# Changing an antibody Fv against a DivIVA domain-containing protein

The target is a DivIVA domain-containing protein from Nocardioides: MALSPHDIESQRFTPVRLRHGYEMSAVDELLDQASAAHTALIQENDDLEARRVDPREVPGGPATMRVMRPEAVREARFEQVRWREGYDIGEVDDFLAAVEASLRELHQRNDALHRG

The starting Fv, with heavy and light chains each numbered sequentially: VH: DVQLQESGPSLVKPSQTLSLTCSVTGDSVSRYFWSWIRKFPGNRLEYMGYVNKKGKTYYNPSLKSRISITRDTSKNQYYLDLNSVTTEDTATYYCANGDLAYWGQGTLVTVSA VL: DIVLTQSPATLSVTPGNSVSLSCRASQSVDLSFHWYQQKSHESPRLLIKFVSMRASGIPSRFSGSGSGTDFTLSINSVETEDFGMYFCQQWSNNLYTFGGGTKLEIK

Predicted complex (target, then binder):
């Protein structure tokens, strides 16, 4: 099962100032890329399953080769900040684990659909 | 901590526009999705719609001709307008953040002549 | 639209016993499936997100499971503060939809 782009775009994290948190804009940028990858993979997977598109006619090649991969989420590093607002580290880490797993499932499904 | 609080009239006449304000503290309305939900008598919950961080809106199709959600980032508020109300719009109205993790306390709006 | 059907409508339980609440979707649902608690005169409270992930501050006696069309909220050793309404909720096609709720009440 996968997350939706909406799940990723709507996720809120607790702002913190008096303890270390992740720098907000870096987390936001990663999640924007993850949401875009989910959008592209879900759409292409649905089109391929419904036979609305031929796997060999996908412009620019398979979505799995063009969008953020789950390893990019797993390996992401964020500047930690204190004395200005950052995101709660635990909340971000927990959600990114879910995002990584979701993205991996979508990539694996896309790979399978392109192999036939 | 983020807190949300609804404000507006508790009584609205049929055919008028119901207008509610959600005041947000502890976070910025410019950064996330912000939602309106209502609960009818008999405990039925209905999602009404949201405004996203880019200011784009999405509305429940059952309401799309009557609903407007807007925001004012300088006041850290967002708003619900529901046009042409009937008695069937009587409900407790909640504002909530986009993943519905934080909800306002709710405000009962009665539509009655 | 996806319809969520919760059963039973009312569940009576003695504190200390365990219960399971059922939610069935009319179509398969992804990880965008969540559980809420609403006590009398309170706002809904998120309990479980993404099928099985407890929300912040939710006691470990709450757990969620399921996939596809069948989902379960389990409460291990019900406490008196757990009585109230429980709603399942899903997202698809730019719309959250809610189940009709299960009332958990003292036996």
């Amino acid at each position: 099962m996968a997350l939706s782009p909406h799940d990723i775009e709507s996720q809120r994290f607790t702002p913190v100032r008096l303890r270390h948190g992740y720098e907000m804009s870096a987390v936001d940028e990663l999640l924007d890329q993850a949401s875009a990858a989910h959008t592209a993979l879900i759409q292409e997977n649905d089109d391929l399953e419904a036979r609305r598109v031929d796997p060999r006619e996908v412009p620019g090649g398979p979505a799995t080769m063009r969008v953020m991969r789950p390893e990019a989420v797993r390996e992401a590093r964020f500047e930690q900040v204190r004395w200005r607002e950052g995101y709660d580290i635990g909340e971000v880490d927990d959600f990114l684990a879910a995002v990584e797993a979701s993205l991996r499932e979508l990539h694996q499904r896309n790979d399978a659909l392109h192999r036939g | 901590d983020v807190q949300l609080q609804e404000s507006g009239p508790s009584l609205v006449k049929p055919s008028q526009t119901l207008s509610l304000t959600c005041s947000v503290t502890g976070d910025s309305v410019s950064r996330y999705f912000w939602s309106w939900i209502r609960k009818f008598p008999g405990n039925r919950l209905e999602y009404m719609g949201y405004v996203n961080k880019k200011g784009k809106t999405y509305y429940n199709p059952s309401l799309k001709s009557r609903i407007s959600i807007t925001r004012d980032t300088s006041k850290n508020q967002y708003y619900l307008d529901l046009n042409s109300v009937t008695t069937e719009d009587t409900a407790t109205y909640y504002c909530a953040n986009g993943d519905l993790a934080y909800w306002g306390q709710g405000t009962l709006v009665t539509v009655s002549a | 639209d996806i319809v969520l059907t919760q059963s039973p409508a009312t569940l009576s339980v003695t504190p200390g016993n365990s219960v399971s609440l059922s939610c069935r979707a009319s179509q398969s649902v992804d990880l965008s499936f969540h559980w809420y608690q609403q006590k009398s005169h309170e706002s809904p409270r998120l309990l479980i997100k993404f099928v099985s992930m407890r929300a912040s501050g939710i006691p470990s006696r709450f757990s969620g499971s399921g996939s596809g069309t069948d989902f379960t909220l389990s409460i291990n050793s019900v406490e008196t503060e757990d009585f109230g309404m429980y709603f399942c909720q899903q997202w698809s096609n730019n719309l959250y939809t809610f189940g009709g709720g299960t009332k958990l009440e003292i036996k």

All structures and outcomes here are computed rather than measured, with each effect judged by comparing predicted interfaces.

1. The first mutant carries light L31D, at a CDR-L1 leucine that rests against target M1 and A2. The change is predicted to be deleterious, so the starting design remains the incumbent, the best so far. The mutant cannot be placed reliably on the target. A charged carboxylate probably makes a poor partner for this largely nonpolar stretch.

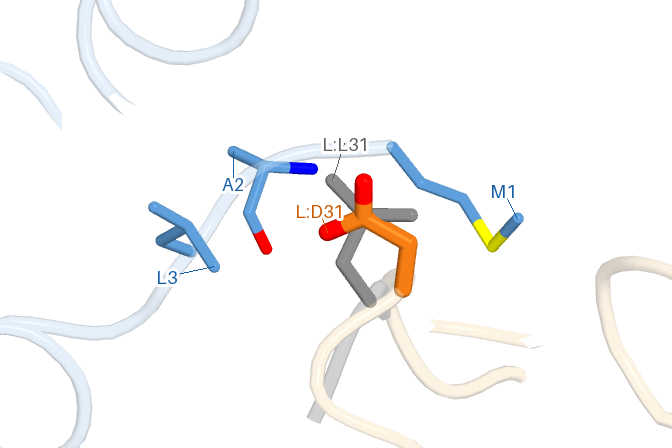
Light L31D is overlaid on the incumbent's pose near target M1, A2 and L3, with the old side chain gray, the new one orange and target residues blue. In every panel, a dashed line is a polar contact in that particular model; the discussion ignores those that don't recur across predictions.

2. Heavy G26R replaces a CDR-H1 glycine that grazes target R12 and P15. The predicted effect is deleterious. No dependable binding arrangement emerges, perhaps because arginine adds bulk and positive charge near target R12.

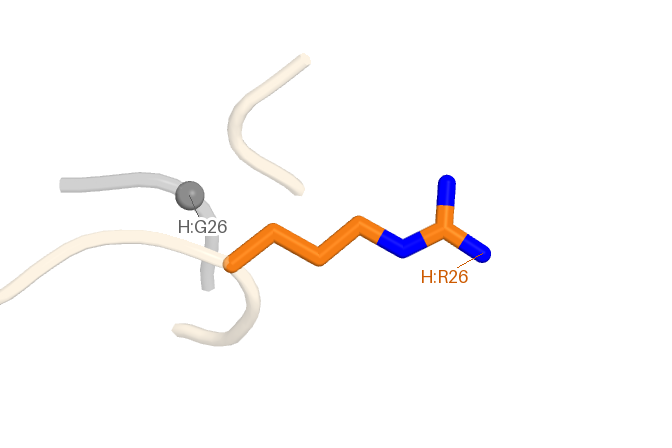
Heavy G26R is overlaid on the incumbent's pose, with no target residue close enough to draw.

3. Light Y96F removes the hydroxyl from a CDR-L3 tyrosine that lies against target H6 and hydrogen-bonds to it. This is predicted to be deleterious, and the mutant's placement is uncertain. Since phenylalanine keeps the ring, the hydroxyl and its hydrogen bond are the likely missing ingredient.

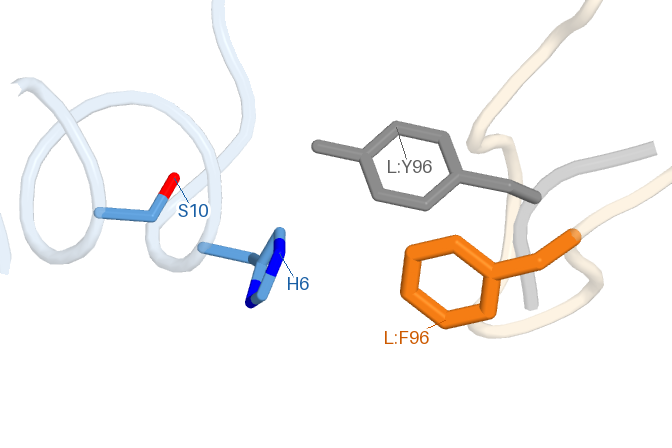
Light Y96F is shown with target H6 and S10.

4. Heavy Y50K alters a CDR-H2 tyrosine that also leans on target H6. The change is predicted to be neutral and is not kept. Lysine maintains the contact and adds a hydrogen bond to that histidine, while heavy F33 loses its contact with it. The gain and loss may cancel.

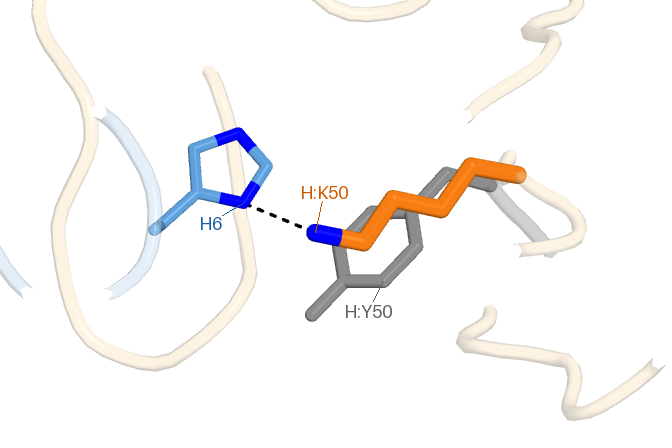
Heavy Y50K is shown beside target H6.

5. Heavy D27S and light F50V come together. Heavy D27, in CDR-H1, forms a salt bridge with target R12, and light F50, in CDR-L2, nestles against target L3, D7 and F95. The pair is predicted to be deleterious and yields no trustworthy arrangement of the complex. Losing the charge or shrinking the hydrophobic side chain could be responsible, but the effects cannot be separated.

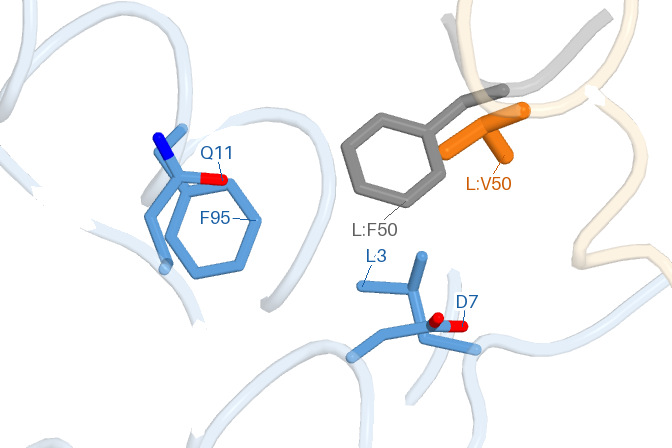
Light F50V is overlaid on the incumbent's pose near target L3, D7, Q11 and F95.

6. Light Y96S puts a small residue in place of the tyrosine that touches and hydrogen-bonds to target H6. The prediction is deleterious, with the binding geometry left unresolved. Serine has a hydroxyl, but is probably too short to put it where tyrosine does.

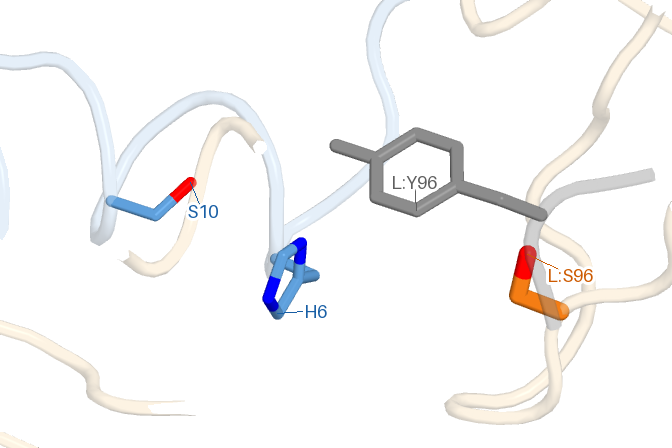
Light Y96S appears with target H6 and S10.

7. Heavy Y50H swaps the CDR-H2 tyrosine lying against target H6 for a smaller ring. It is predicted to be strongly beneficial, and this mutant becomes the incumbent. The new histidine only brushes target H6. Elsewhere, heavy Y32 loses its hydrogen bond to target Y87, and heavy K53 its salt bridge with target D32. These contacts do not explain the gain, though a compact ring may fit more easily than tyrosine or the long lysine.

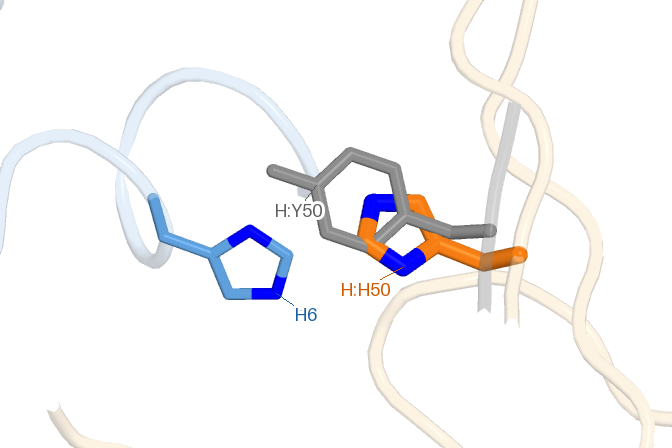
Heavy Y50H is shown beside target H6.

8. Light D30I changes a CDR-L1 aspartate that, in the new incumbent, touches target M1 and A2 and hydrogen-bonds to the A2 backbone. The result is predicted to be deleterious. Isoleucine sits against target S4 instead. Its side chain cannot accept a hydrogen bond, which suggests that the polar link to the backbone matters here.

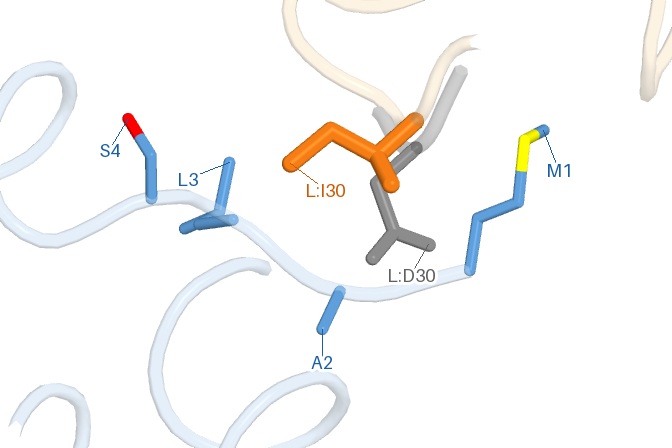
Light D30I appears with target M1, A2, L3 and S4.

9. Heavy F33H is paired with light D30L. The CDR-H1 phenylalanine lies across target H6, E9 and S10, while the aspartate contacts target M1 and bonds to the A2 backbone. Together they are predicted to be strongly deleterious. Heavy H33 keeps target E9 and S10 and hydrogen-bonds to the E9 backbone, but loses H6. Light L30 only skims target M1 and A2, and heavy K53 regains its salt bridge with target D32. Leucine plausibly shares isoleucine's drawback, although either change could contribute.

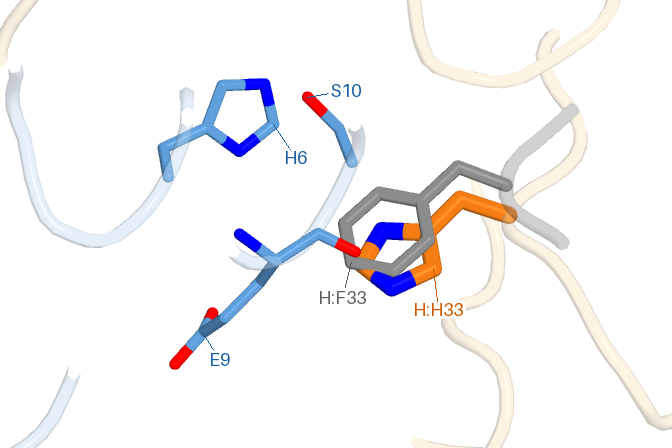
Heavy F33H is shown with target H6, E9 and S10.

10. Light W91S removes a large CDR-L3 ring pressed against target H6. A deleterious effect is predicted. The serine hydrogen-bonds to target D7 and makes a backbone hydrogen bond with target S4. Light N94 now bonds to target H6, heavy Y32 meets target Y87, and heavy K53 pairs with target D32. However, light D30 loses its contact with target M1 and its bond to the A2 backbone. The added contacts apparently cannot make up for the missing ring and the disturbed CDR-L1 interactions.

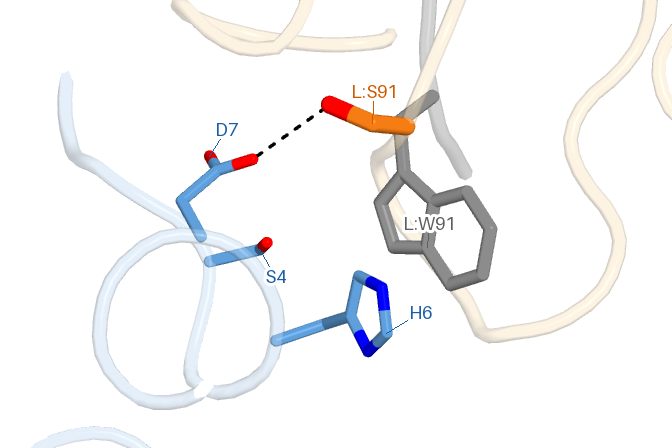
Light W91S appears with target S4, H6 and D7.

11. Heavy D27E lengthens the aspartate that touches and forms a salt bridge with target R12, while light Y96S replaces the tyrosine bonded to target H6. This mutant is predicted to be strongly deleterious, and its position on the target is unsettled. Light Y96S was unfavorable alone in an earlier background, so it may explain much of the loss. The effect of heavy D27E itself remains unknown.

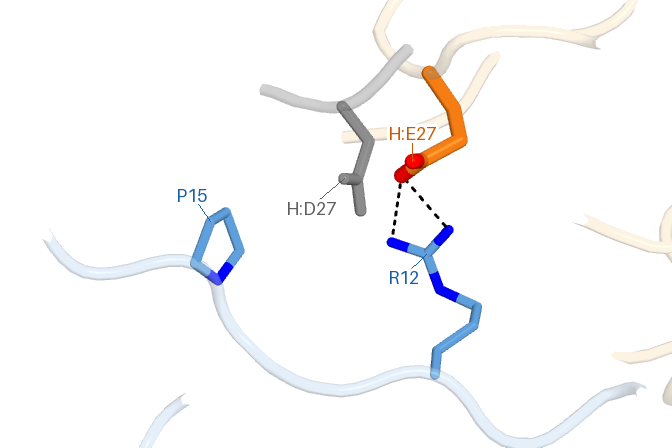
Heavy D27E is shown with target R12 and P15.

12. Light Y96N substitutes an amide for the ring and hydroxyl that engage target H6. The prediction is strongly deleterious. Asparagine finds no lasting contact with the target, and light D30 lets go of target M1 and A2, although heavy K53 recovers its salt bridge with target D32. Polarity without tyrosine's reach seems insufficient.

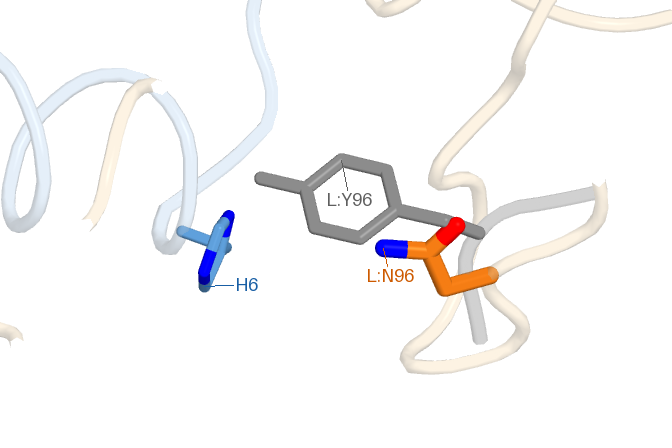
Light Y96N is shown beside target H6.

13. Light Y96D places a negative charge where tyrosine contacts and hydrogen-bonds to target H6. It too is predicted to be strongly deleterious, with no reliable complex to inspect. Aspartate can pair with histidine in principle, but here it is probably too short and costly to bury.

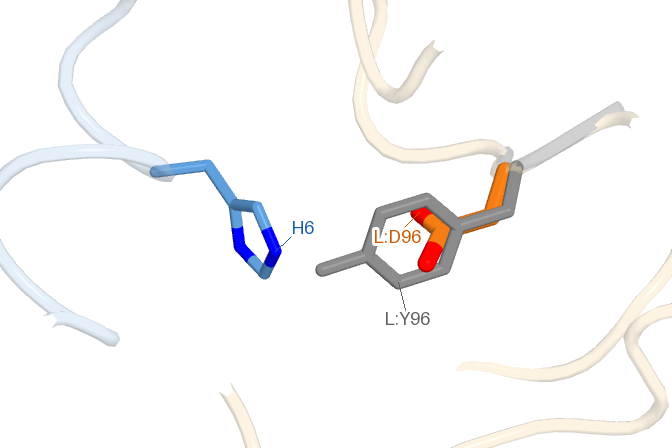
Light Y96D is overlaid on the incumbent's pose near target H6.

14. Light D30E adds a methylene to the aspartate that touches target M1 and A2 and bonds to the A2 backbone. The change is predicted to be beneficial and joins heavy Y50H in the incumbent. Glutamate gives up the close packing but preserves the hydrogen bond and forms a salt bridge with target R109. Its extra length likely lets the carboxylate serve both partners, which isoleucine and leucine have no polar group to do.

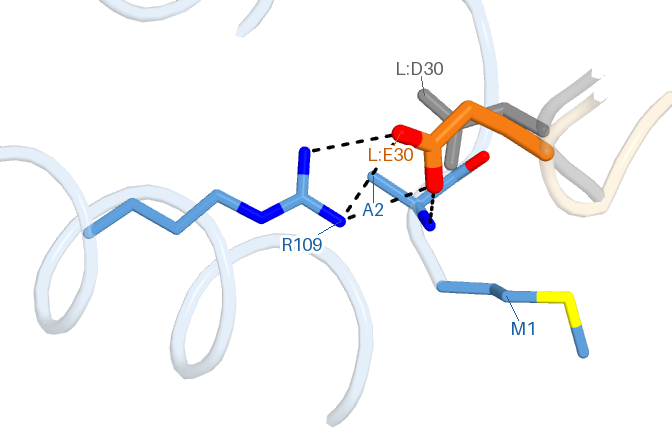
Light D30E appears with target M1, A2 and R109.

15. Heavy L100V shortens a CDR-H3 leucine that has no persistent target contact. The predicted effect is neutral, and the incumbent stands. Valine likewise makes no consistent contact, while heavy Y102 loses touch with target R12. That loss appears to be tolerable.

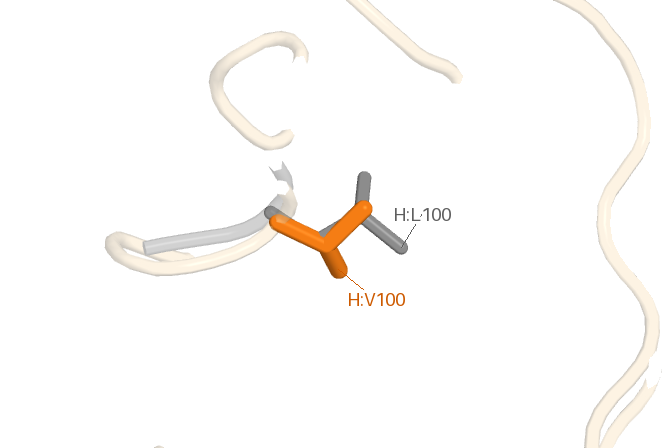
Heavy L100V is shown with no target residue close enough to draw.

16. Heavy G26H is combined with heavy D99N. The glycine lightly touches target R12 and P15, and the CDR-H3 aspartate rests on target S10 and hydrogen-bonds to the R12 backbone. The pair is predicted to be beneficial, and both changes are kept. Heavy H26 makes only glancing contact with target R12, as does heavy N99 with target S10, Q11 and R12. Heavy K53 loses a hydrogen bond to the backbone of target E9. The contacts offer no clear explanation. A neutral amide may be easier to bury than a carboxylate, but neither change can be credited alone.

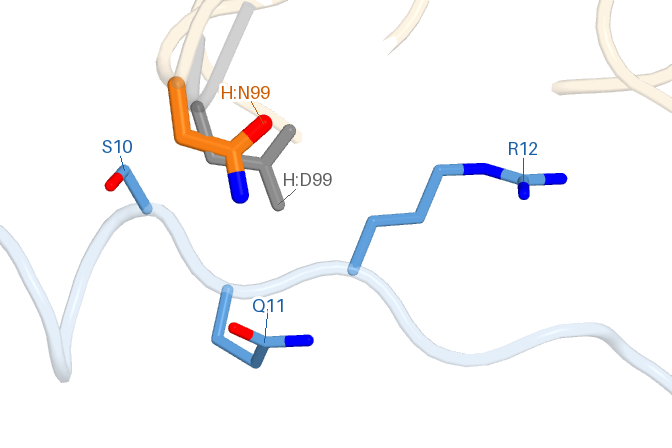
Heavy D99N is shown with target S10, Q11 and R12.

The best design overall carries heavy G26H, Y50H and D99N with light D30E. It has a confidently modelled interface and is predicted to be far better than the start: VH: DVQLQESGPSLVKPSQTLSLTCSVTHDSVSRYFWSWIRKFPGNRLEYMGHVNKKGKTYYNPSLKSRISITRDTSKNQYYLDLNSVTTEDTATYYCANGNLAYWGQGTLVTVSA VL: DIVLTQSPATLSVTPGNSVSLSCRASQSVELSFHWYQQKSHESPRLLIKFVSMRASGIPSRFSGSGSGTDFTLSINSVETEDFGMYFCQQWSNNLYTFGGGTKLEIK

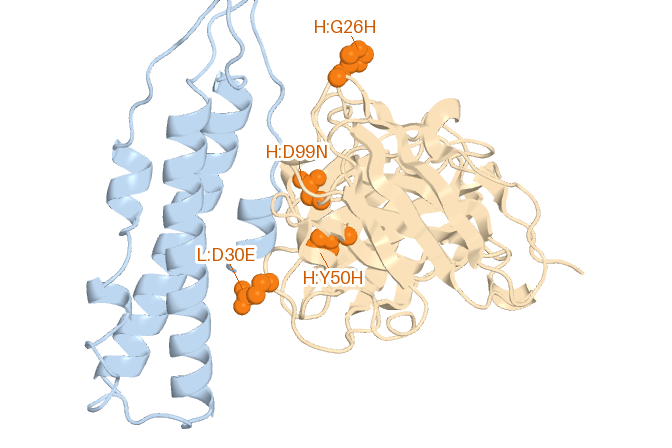
The whole final complex shows the target in pale blue and the binder in pale orange, with side chains that differ from the start as orange spheres.

Against this target, the predictions favor a binder that surrounds target H6 with aromatic side chains: light W91, light Y96 and heavy F33. Light Y96 appears to need both ring and hydroxyl, since phenylalanine, serine, asparagine and aspartate all fare worse. At nearby heavy position 50, histidine is preferred to tyrosine or lysine.

At the target's N-terminus, they favor hydrophobic light L31 beside an acidic light position 30, preferably a glutamate that also reaches target R109. Light F50 covers target L3 and F95, and light S32 hydrogen-bonds to target D7. On the heavy side, acidic D1 and D27 pair with target R12 while V2, Y32 and Y102 flank it, and heavy R31 pairs with target D28. The case for these last contacts, from light F50 onward, rests mainly on the modelled structure. Heavy H26 and N99 are supported only as a pair.

The predictions argue against aspartate at light 31, arginine at heavy 26, aliphatic side chains at light 30, and small polar replacements for light W91 or Y96. They also caution against judging a change by its added hydrogen bonds, which here often come with no predicted improvement.